# Redesigning a nanobody against a SpoIIAA-like protein

The target was a SpoIIAA-like protein from Geobacteraceae: MAVVTIQIQNDIMIVNVVGRLSFDEITDTIKHRYDMVTCHVLWDFSRGNVGDITTEQFKQILALAKEYRPFCEGAKTAYVSTIDSNFGMTRMFSTMAEIAGLPYPYKAFRSFDEAVDWLRE

The starting nanobody, numbered sequentially rather than by an antibody scheme, was: EVQLVESGGGLVQPGGSLRLSCAASGFTFSSYDMSWVRQAPGKGLEWIGEIFVSGSTYYNPSLKSLVTISRDNSKNTLYLQMNSLRAEDTATYYCTAYIDYSGSTSSEKGYWGQGTTVTVSS

Here is the predicted structure of the unmutated complex.
Amino acid sequence: MAVVTIQIQNDIMIVNVVGRLSFDEITDTIKHRYDMVTCHVLWDFSRGNVGDITTEQFKQILALAKEYRPFCEGAKTAYVSTIDSNFGMTRMFSTMAEIAGLPYPYKAFRSFDEAVDWLRE
Amino acid sequence: EVQLVESGGGLVQPGGSLRLSCAASGFTFSSYDMSWVRQAPGKGLEWIGEIFVSGSTYYNPSLKSLVTISRDNSKNTLYLQMNSLRAEDTATYYCTAYIDYSGSTSSEKGYWGQGTTVTVSS
């Protein structure tokens, strides 16, 4: 179980995760919070992690993100994780998003500041 | 030009072991994270795991006990060791690299090999 909080910083919606984020918590966040997205999204796992997510569950997450995300020209999604296991999971998300042909670039970072810099490029 | 060439696939019996190789060229291999992905016949892609520049690894939890990823930077080669193979491990296995070039887009780029096929059958 995790605590998920939303912050808006200019055109970036920051999803802060503390604790172990489940599949259901991910899908609930997308369904109920992505209407707040103005352009960019940053998932910050610096103080959290993602629980075990199956390949099928990843596919469902990607489909929901494609459905619920408002359009913004040039939109990007960044993931921030400071530990290797979280970083690996976020790399899996970006790889599967690329394969699925999602219209927005996805990228994993170990540093929050680097992620914000990339989003604003 | 970035090239990734997988090898080591073939027919193996259930319960057997196999090591796949991915020969890399066209980039500074030691500077980038590498991963393995597979696709079973008629199925979608499944991420297997990743090895970071640090040498640390992370695996798909459902495969963690069956696979080991390693790299040899002196040979520009990525490896996938698979043990206790089952019929459901029959797939084409691809290696991937995540490369961010000076002068490229700000996005990290994923590169793929052509794959090597593993068939697990009695």
């Amino acid at each position: 179980m995790a605590v998920v909080t939303i912050q808006i910083q200019n055109d970036i919606m920051i999803v802060n995760v503390v604790g172990r984020l489940s599949f259901d918590e991910i899908t609930d966040t997308i369904k109920h919070r992505y209407d707040m997205v103005t352009c960019h999204v940053l998932w910050d796992f610096s103080r959290g992690n993602v629980g075990d997510i199956t390949t099928e569950q990843f596919k469902q997450i990607l489909a929901l993100a494609k459905e619920y995300r408002p359009f913004c020209e040039g939109a990007k999604t960044a993931y921030v994780s400071t530990i290797d296991s979280n970083f690996g999971m976020t790399r899996m998300f970006s790889t599967m998003a690329e394969i699925a042909g999602l219209p927005y670039p996805y990228k994993a970072f170990r540093s929050f500041d680097e992620a914000v810099d990339w989003l604003r490029e | 030009e970035v090239q990734l060439v997988e090898s080591g696939g073939g027919l193996v019996q259930p319960g057997g072991s196999l090591r796949l190789s991915c020969a890399a060229s066209g980039f500074t291999f030691s500077s980038y994270d590498m991963s393995w992905v597979r696709q079973a016949p008629g199925k979608g892609l499944e991420w297997i795991g990743e090895i970071f520049v640090s040498g640390s690894t992370y695996y798909n939890p459902s495969l963690k006990s069956l696979v080991t990823i390693s790299r040899d930077n002196s040979k520009n080669t990525l490896y996938l060791q698979m043990n206790s193979l089952r019929a459901e491990d029959t797939a084409t296995y691809y290696c991937t690299a995540y490369i961010d070039y000076s002068g490229s887009t700000s996005s990290e780029k994923g590169y793929w090999g052509q794959g090597t096929t593993v068939t697990v059958s009695s």

Every structure and outcome here came from computer prediction, and none was confirmed by experiment.

Variant 1. The first change was serine 56 to arginine in the binder's CDR2 loop. The starting design had no reliable placement on the target, so the serine's contacts were unknown. Predicted binding suffered. The variant could not be placed either, leaving the loss unexplained, and the start remained the incumbent.

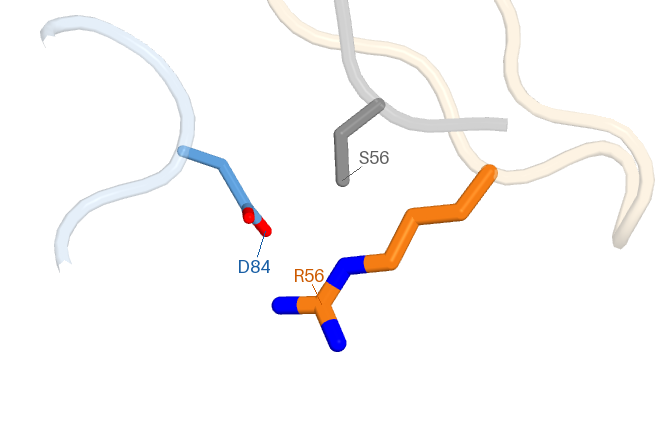
Serine 56 to arginine near target Asp84, with the old side chain gray, the new one orange and the target blue. In every panel, a dashed line is a polar contact in that particular model; only those that persist from model to model count as bonds in the text.

Variant 2. In CDR1, the change was aspartate 33 to tryptophan, again with no known contacts. The computed verdict was an impaired binder. Trading a small acid for a large ring left the docking uncertain, so no contact could account for the result.

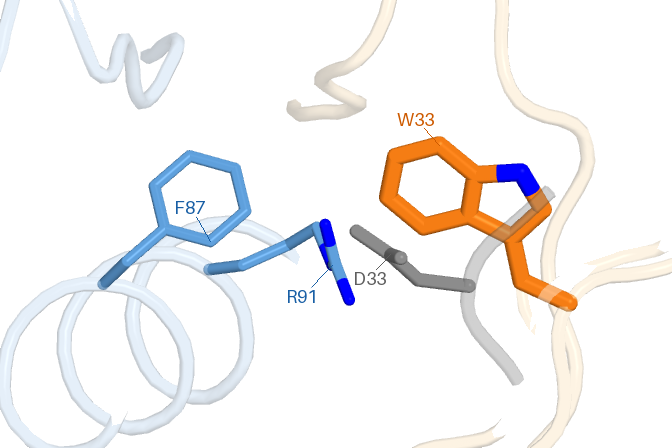
Aspartate 33 to tryptophan, with target Phe87 and Arg91.

Variant 3. Next came glycine 110 to proline in CDR3, where the glycine's partners were likewise unknown. This variant was predicted to perform far better than the incumbent and replaced it. A well-defined complex appeared, with Pro110 resting against Thr95 on a target helix. Proline restricts a backbone that glycine leaves flexible, so it may have held the loop in a shape suited to the target.

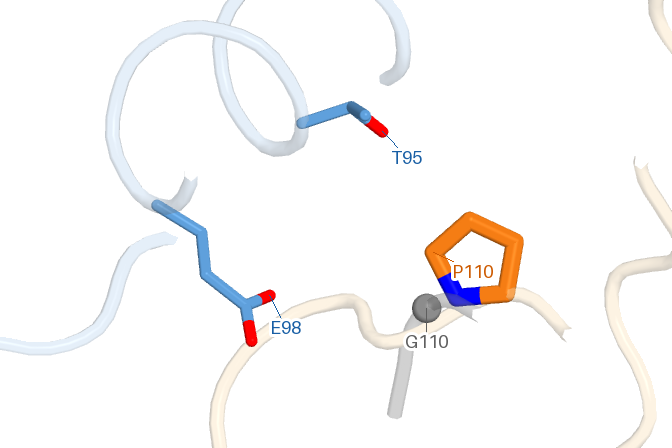
Glycine 110 to proline, with target Thr95 and Glu98.

Variant 4. Glutamate 50 to proline changed a CDR2 residue that formed a salt bridge with target Arg91. Expected binding was much lower, and the complex lost its defined arrangement. Removing the charge pair or constraining the backbone may have been too costly with the surrounding residues as they stood.

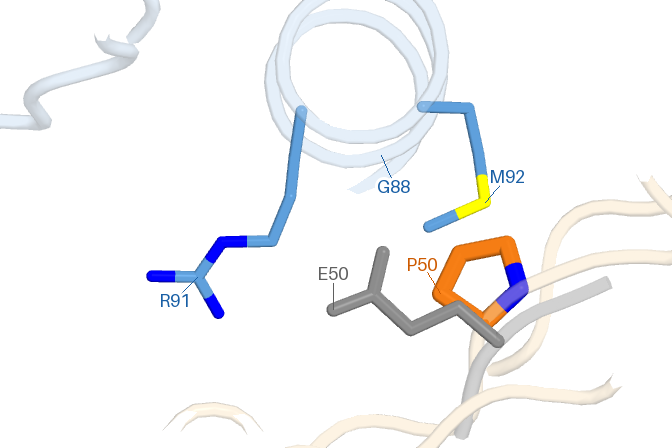
Glutamate 50 to proline, with target Gly88, Arg91 and Met92.

Variant 5. Serine 106 to glycine and serine 107 to glycine came together in CDR3. Ser106 had grazed target Pro105, Lys107 and Trp118, while Ser107 hydrogen-bonded to target Glu98 and lay against Pro105. The pair was classed as enhancing predicted affinity and was kept. Gly106 made a backbone hydrogen bond to target Trp118, Gly107 only skimmed the surface, and binder Glu108 stopped packing against target Lys107. The glycines perhaps let the backbone settle closer, though this variant could not separate their contributions.

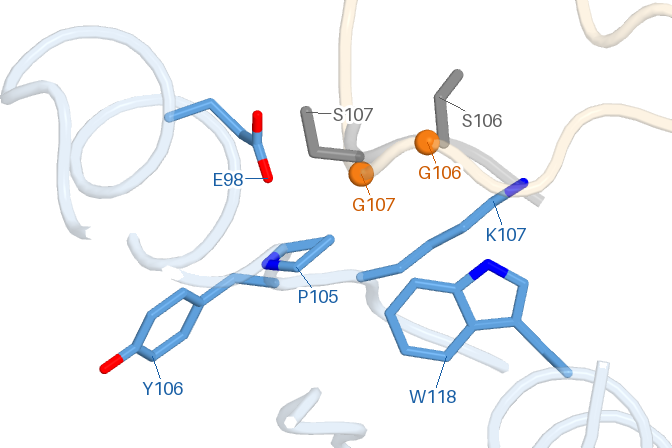
Serines 106 and 107 to glycine, with target Glu98, Pro105, Tyr106, Lys107 and Trp118.

Variant 6. This combined phenylalanine 52 to isoleucine, glycine 107 to glutamine and glutamate 108 to aspartate. Phe52 had covered target Asp84, Phe87 and Gly88, and Gly107 made light contacts. Glu108 had lain along target Arg91, Ser94 and Thr95, forming a salt bridge with the arginine and hydrogen bonds to the target backbone at Tyr106 and Ala108. Modelled binding suffered badly, and no dependable complex emerged. The shorter aspartate may have fallen short of those partners, but any of the changes could have been responsible.

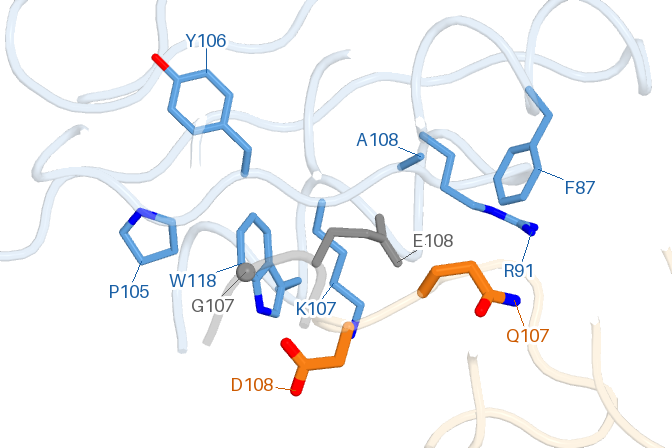
Glutamate 108 to aspartate and glycine 107 to glutamine, with target residues including Arg91, Tyr106 and Ala108.

Variant 7. The changes were phenylalanine 52 to asparagine, glycine 106 to tyrosine and glutamate 108 to tyrosine, at positions whose target partners included Phe87, Trp118 and Arg91, respectively. The prediction was a severely impaired binder with no clear placement. Lost ring packing, lost charge and crowding in CDR3 were all plausible causes.

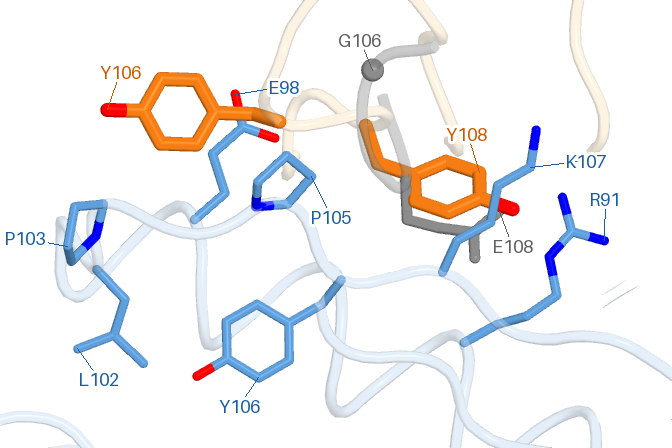
Glutamate 108 and glycine 106 to tyrosine, with target residues including Arg91, Glu98 and Tyr106.

Variant 8. Serine 54 to tyrosine altered a CDR2 residue that just brushed target Asp84. In the prediction, it performed far worse than the incumbent. The tyrosine found no lasting partner, and losing so faint a contact did little to explain so large a drop.

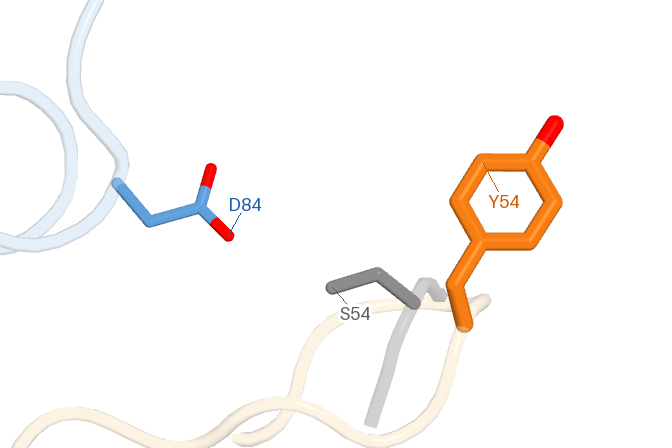
Serine 54 to tyrosine, with target Asp84.

Variant 9. Glutamate 50 to proline was paired with serine 104 to asparagine. Glu50 had bridged to target Arg91, while Ser104 lightly touched target Trp118 and Glu121. Computed binding was much lower. Pro50 sat against target Gly88 and Met92, binder Tyr98 also reached that methionine, and Asn104 grazed target Glu114 and Glu121. However, binder Thr105 lost its backbone hydrogen bond to target Trp118 and its packing with Glu121. The new contacts apparently could not repay these losses and the missing salt bridge.

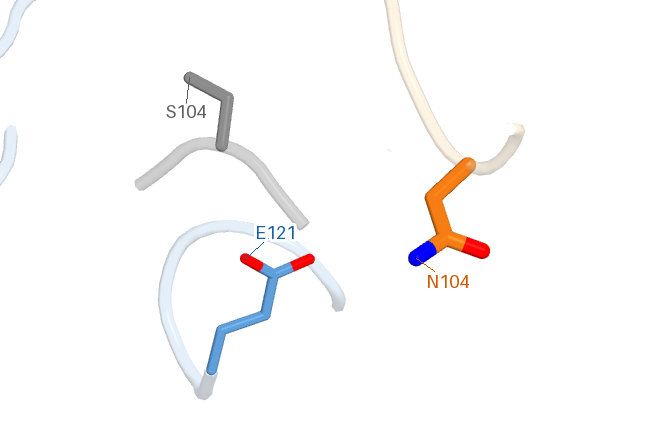
Serine 104 to asparagine near target Glu121, with the old binder overlaid on the new pose.

Variant 10. Within CDR2, the changes were glutamate 50 to proline, valine 53 to alanine and tyrosine 58 to isoleucine. Glu50 had paired with target Arg91, Val53 had no consistent partner, and Tyr58 lay over target Ser85, Gly88 and Met89. The set was predicted to enhance affinity and became the incumbent. Pro50 met target Gly88 and Met92, Ile58 met target Asp84 and Ser85, and Ala53 stayed unengaged. Binder Ser35 and Trp47 gained contact with target Met92 and Met89, respectively. A closer fit around these nonpolar methionines may have offset the lost salt bridge in this combination.

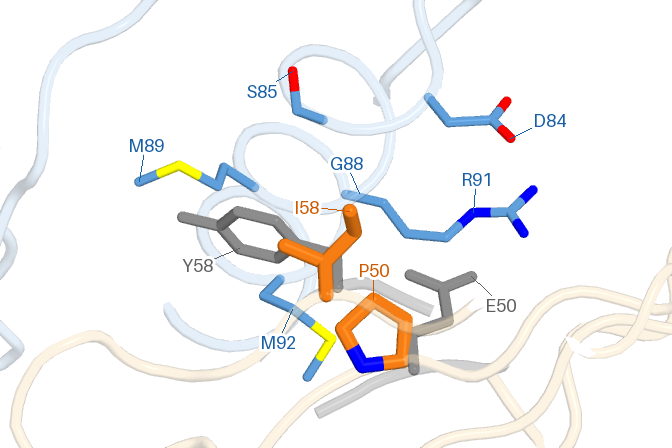
Tyrosine 58 to isoleucine and glutamate 50 to proline, with target Asp84, Ser85, Gly88, Met89, Arg91 and Met92.

Variant 11. Isoleucine 58 to tyrosine reverted the residue lying against target Asp84 and Ser85. Predicted binding suffered. The tyrosine resumed its earlier contacts, including target Met89, while binder Trp47 lost that methionine. This isolated a benefit of isoleucine in this background, possibly because its smaller side chain left room for the tryptophan.

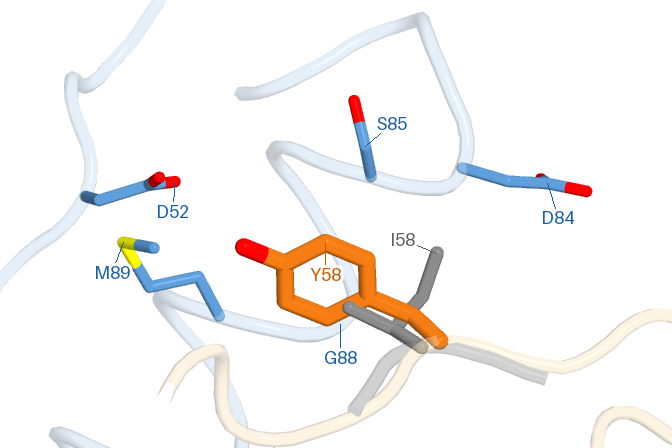
Isoleucine 58 to tyrosine, with target Asp52, Asp84, Ser85, Gly88 and Met89.

Variant 12. Aspartate 100 to proline accompanied glycine 107 to alanine. Asp100 had no regular partner, and Gly107 skimmed target Glu98, Pro105, Tyr106, Lys107 and Trp118. The computed verdict was a greatly impaired binder. Pro100 remained unengaged and Ala107 pressed against target Pro105. Binder Glu108 lost its packing with target Arg91 and Thr95, as did binder Ile58 with target Asp84. Either change could have reshaped CDR3.

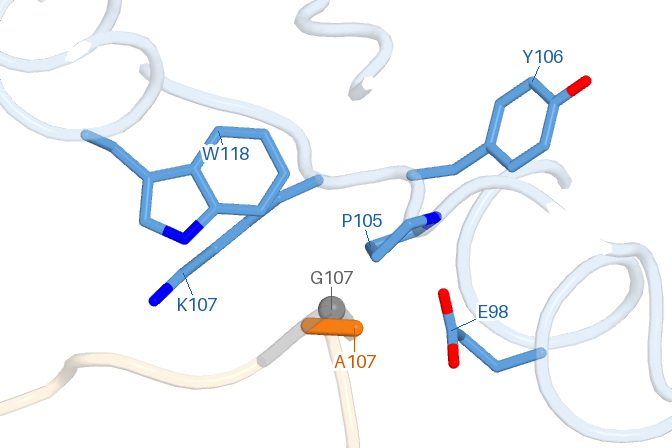
Glycine 107 to alanine, with target Glu98, Pro105, Tyr106, Lys107 and Trp118.

Variant 13. Glycine 107 to serine changed that same lightly touching residue alone. The variant was predicted to perform far worse than the incumbent. Ser107 packed against target Glu98 and hydrogen-bonded to it, but binder Glu108 lost its packing along target Arg91, Ser94 and Thr95. The new bond seemed to come at the neighbor's expense, suggesting that glycine's value lay in letting Glu108 settle.

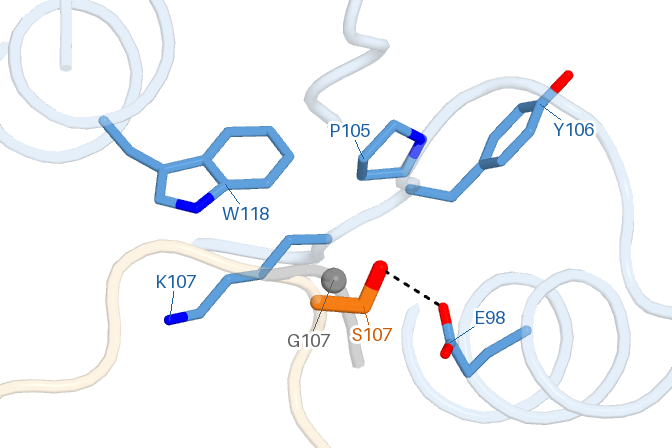
Glycine 107 to serine, with target Glu98, Pro105, Tyr106, Lys107 and Trp118.

Variant 14. Aspartate 33 to glutamate lengthened a side chain that formed a salt bridge with target Arg91. Expected binding was much lower. Glu33 kept the bridge and added packing against the arginine. Binder Ile58 traded target Asp84 for Met89, and binder Pro61 reached target Ile53. The extra length may have nudged the whole nanobody, though the contacts did not explain the size of the loss.

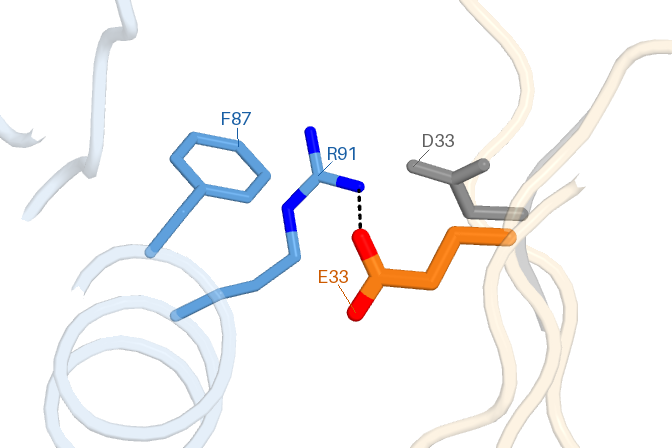
Aspartate 33 to glutamate, with target Phe87 and Arg91.

Variant 15. Isoleucine 58 to tyrosine came with serine 104 to glutamate. Ile58 had rested on target Asp84 and Ser85, and Ser104 grazed target Lys107, Trp118 and Glu121. The pair was classed as sharply reducing predicted affinity. Tyr58 again covered target Ser85, Gly88 and Met89, while Glu104 only brushed target Trp118. Repulsion from target Glu121 may have added to the tyrosine's cost.

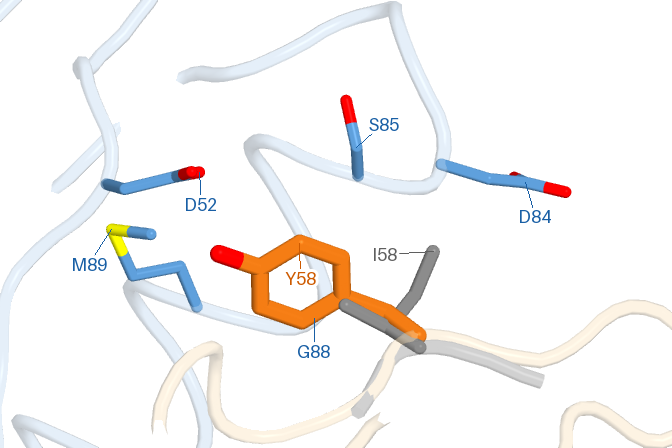
Isoleucine 58 to tyrosine, with target residues including Asp84, Ser85, Gly88 and Met89.

Variant 16. The changes were phenylalanine 52 to valine and glycine 107 to isoleucine. Phe52 had covered target Asp84, Phe87 and Gly88, while Gly107 skimmed the area around target Pro105. Modelled binding suffered. Val52 kept only Asp84, and Ile107 found no stable partner. Binder Ile58, Gly106 and Glu108 lost interactions with target Asp84, Trp118 and Thr95, respectively. Binder Trp47 gained contacts with target Ile53 and Thr55, and binder Ser54 hydrogen-bonded to target Asp84, suggesting a shifted fit that only partly compensated.

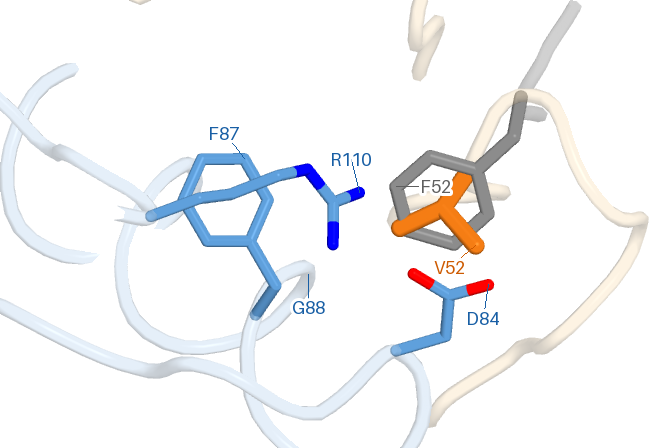
Phenylalanine 52 to valine, with target Asp84, Phe87, Gly88 and Arg110.

Variant 17. This combined aspartate 33 to tyrosine, threonine 105 to tryptophan and glycine 107 to asparagine. Asp33 had paired with target Arg91, Thr105 had bonded through its backbone to target Trp118 and leaned on Glu121, and Gly107 made glancing contacts. The prediction was a severely impaired binder that could not be reliably placed. The lost charge or the added bulk could have been responsible.

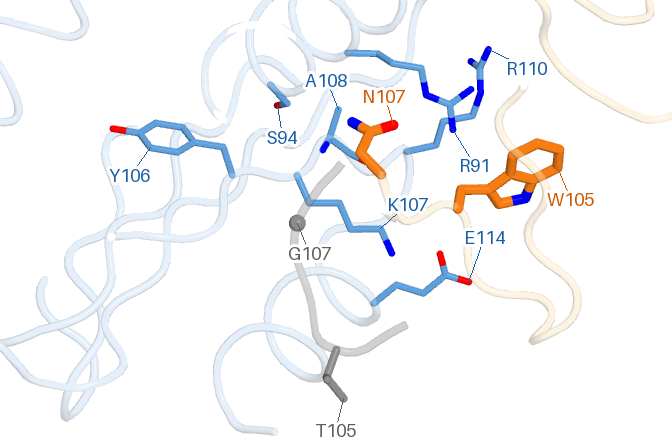
Threonine 105 to tryptophan and glycine 107 to asparagine, overlaid on the earlier design's pose, with target residues including Arg91, Tyr106 and Lys107.

The best design was variant 10, with far better predicted binding than the start. It carried Pro50, Ala53, Ile58, Gly106, Gly107 and Pro110: EVQLVESGGGLVQPGGSLRLSCAASGFTFSSYDMSWVRQAPGKGLEWIGPIFASGSTIYNPSLKSLVTISRDNSKNTLYLQMNSLRAEDTATYYCTAYIDYSGSTGGEKPYWGQGTTVTVSS

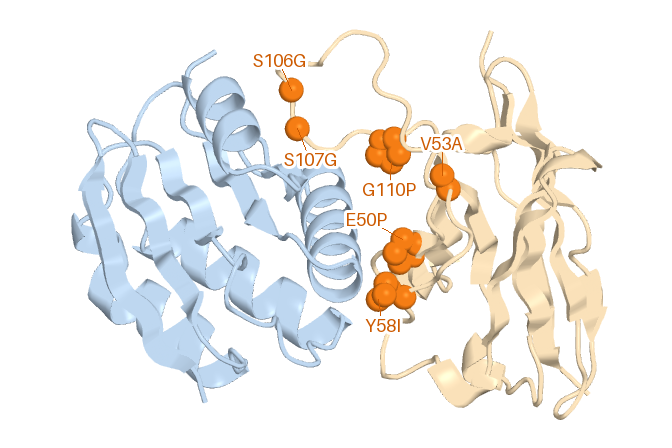
The final complex, with the target pale blue, the binder pale orange and the changed side chains as orange spheres.

The predictions favored a binder that met target Arg91 with acids, specifically aspartate at 33 and glutamate at 108, the latter also bonding to a target strand's backbone. Around these they favored largely nonpolar packing along the target's helical face: binder Phe52 and Ile58 near Asp84, Pro50 and Trp47 on the methionines, Tyr98 and Pro110 at Thr95, and framework Leu45 and Trp112 at Ile99. In CDR3, they favored a rigid proline at 110 and glycines at 106 and 107, with the backbone at 105 and 106 bonding to target Trp118.

They disfavored tyrosine at binder positions 54 and 58, a longer acid at 33, and every variant that put a side chain back at 107. Replacing Phe52 or Glu108 also fared poorly, though neither was changed alone. Proline at 50 was favored only alongside the other CDR2 changes, so giving up its predecessor's salt bridge appeared to depend on the packing around it.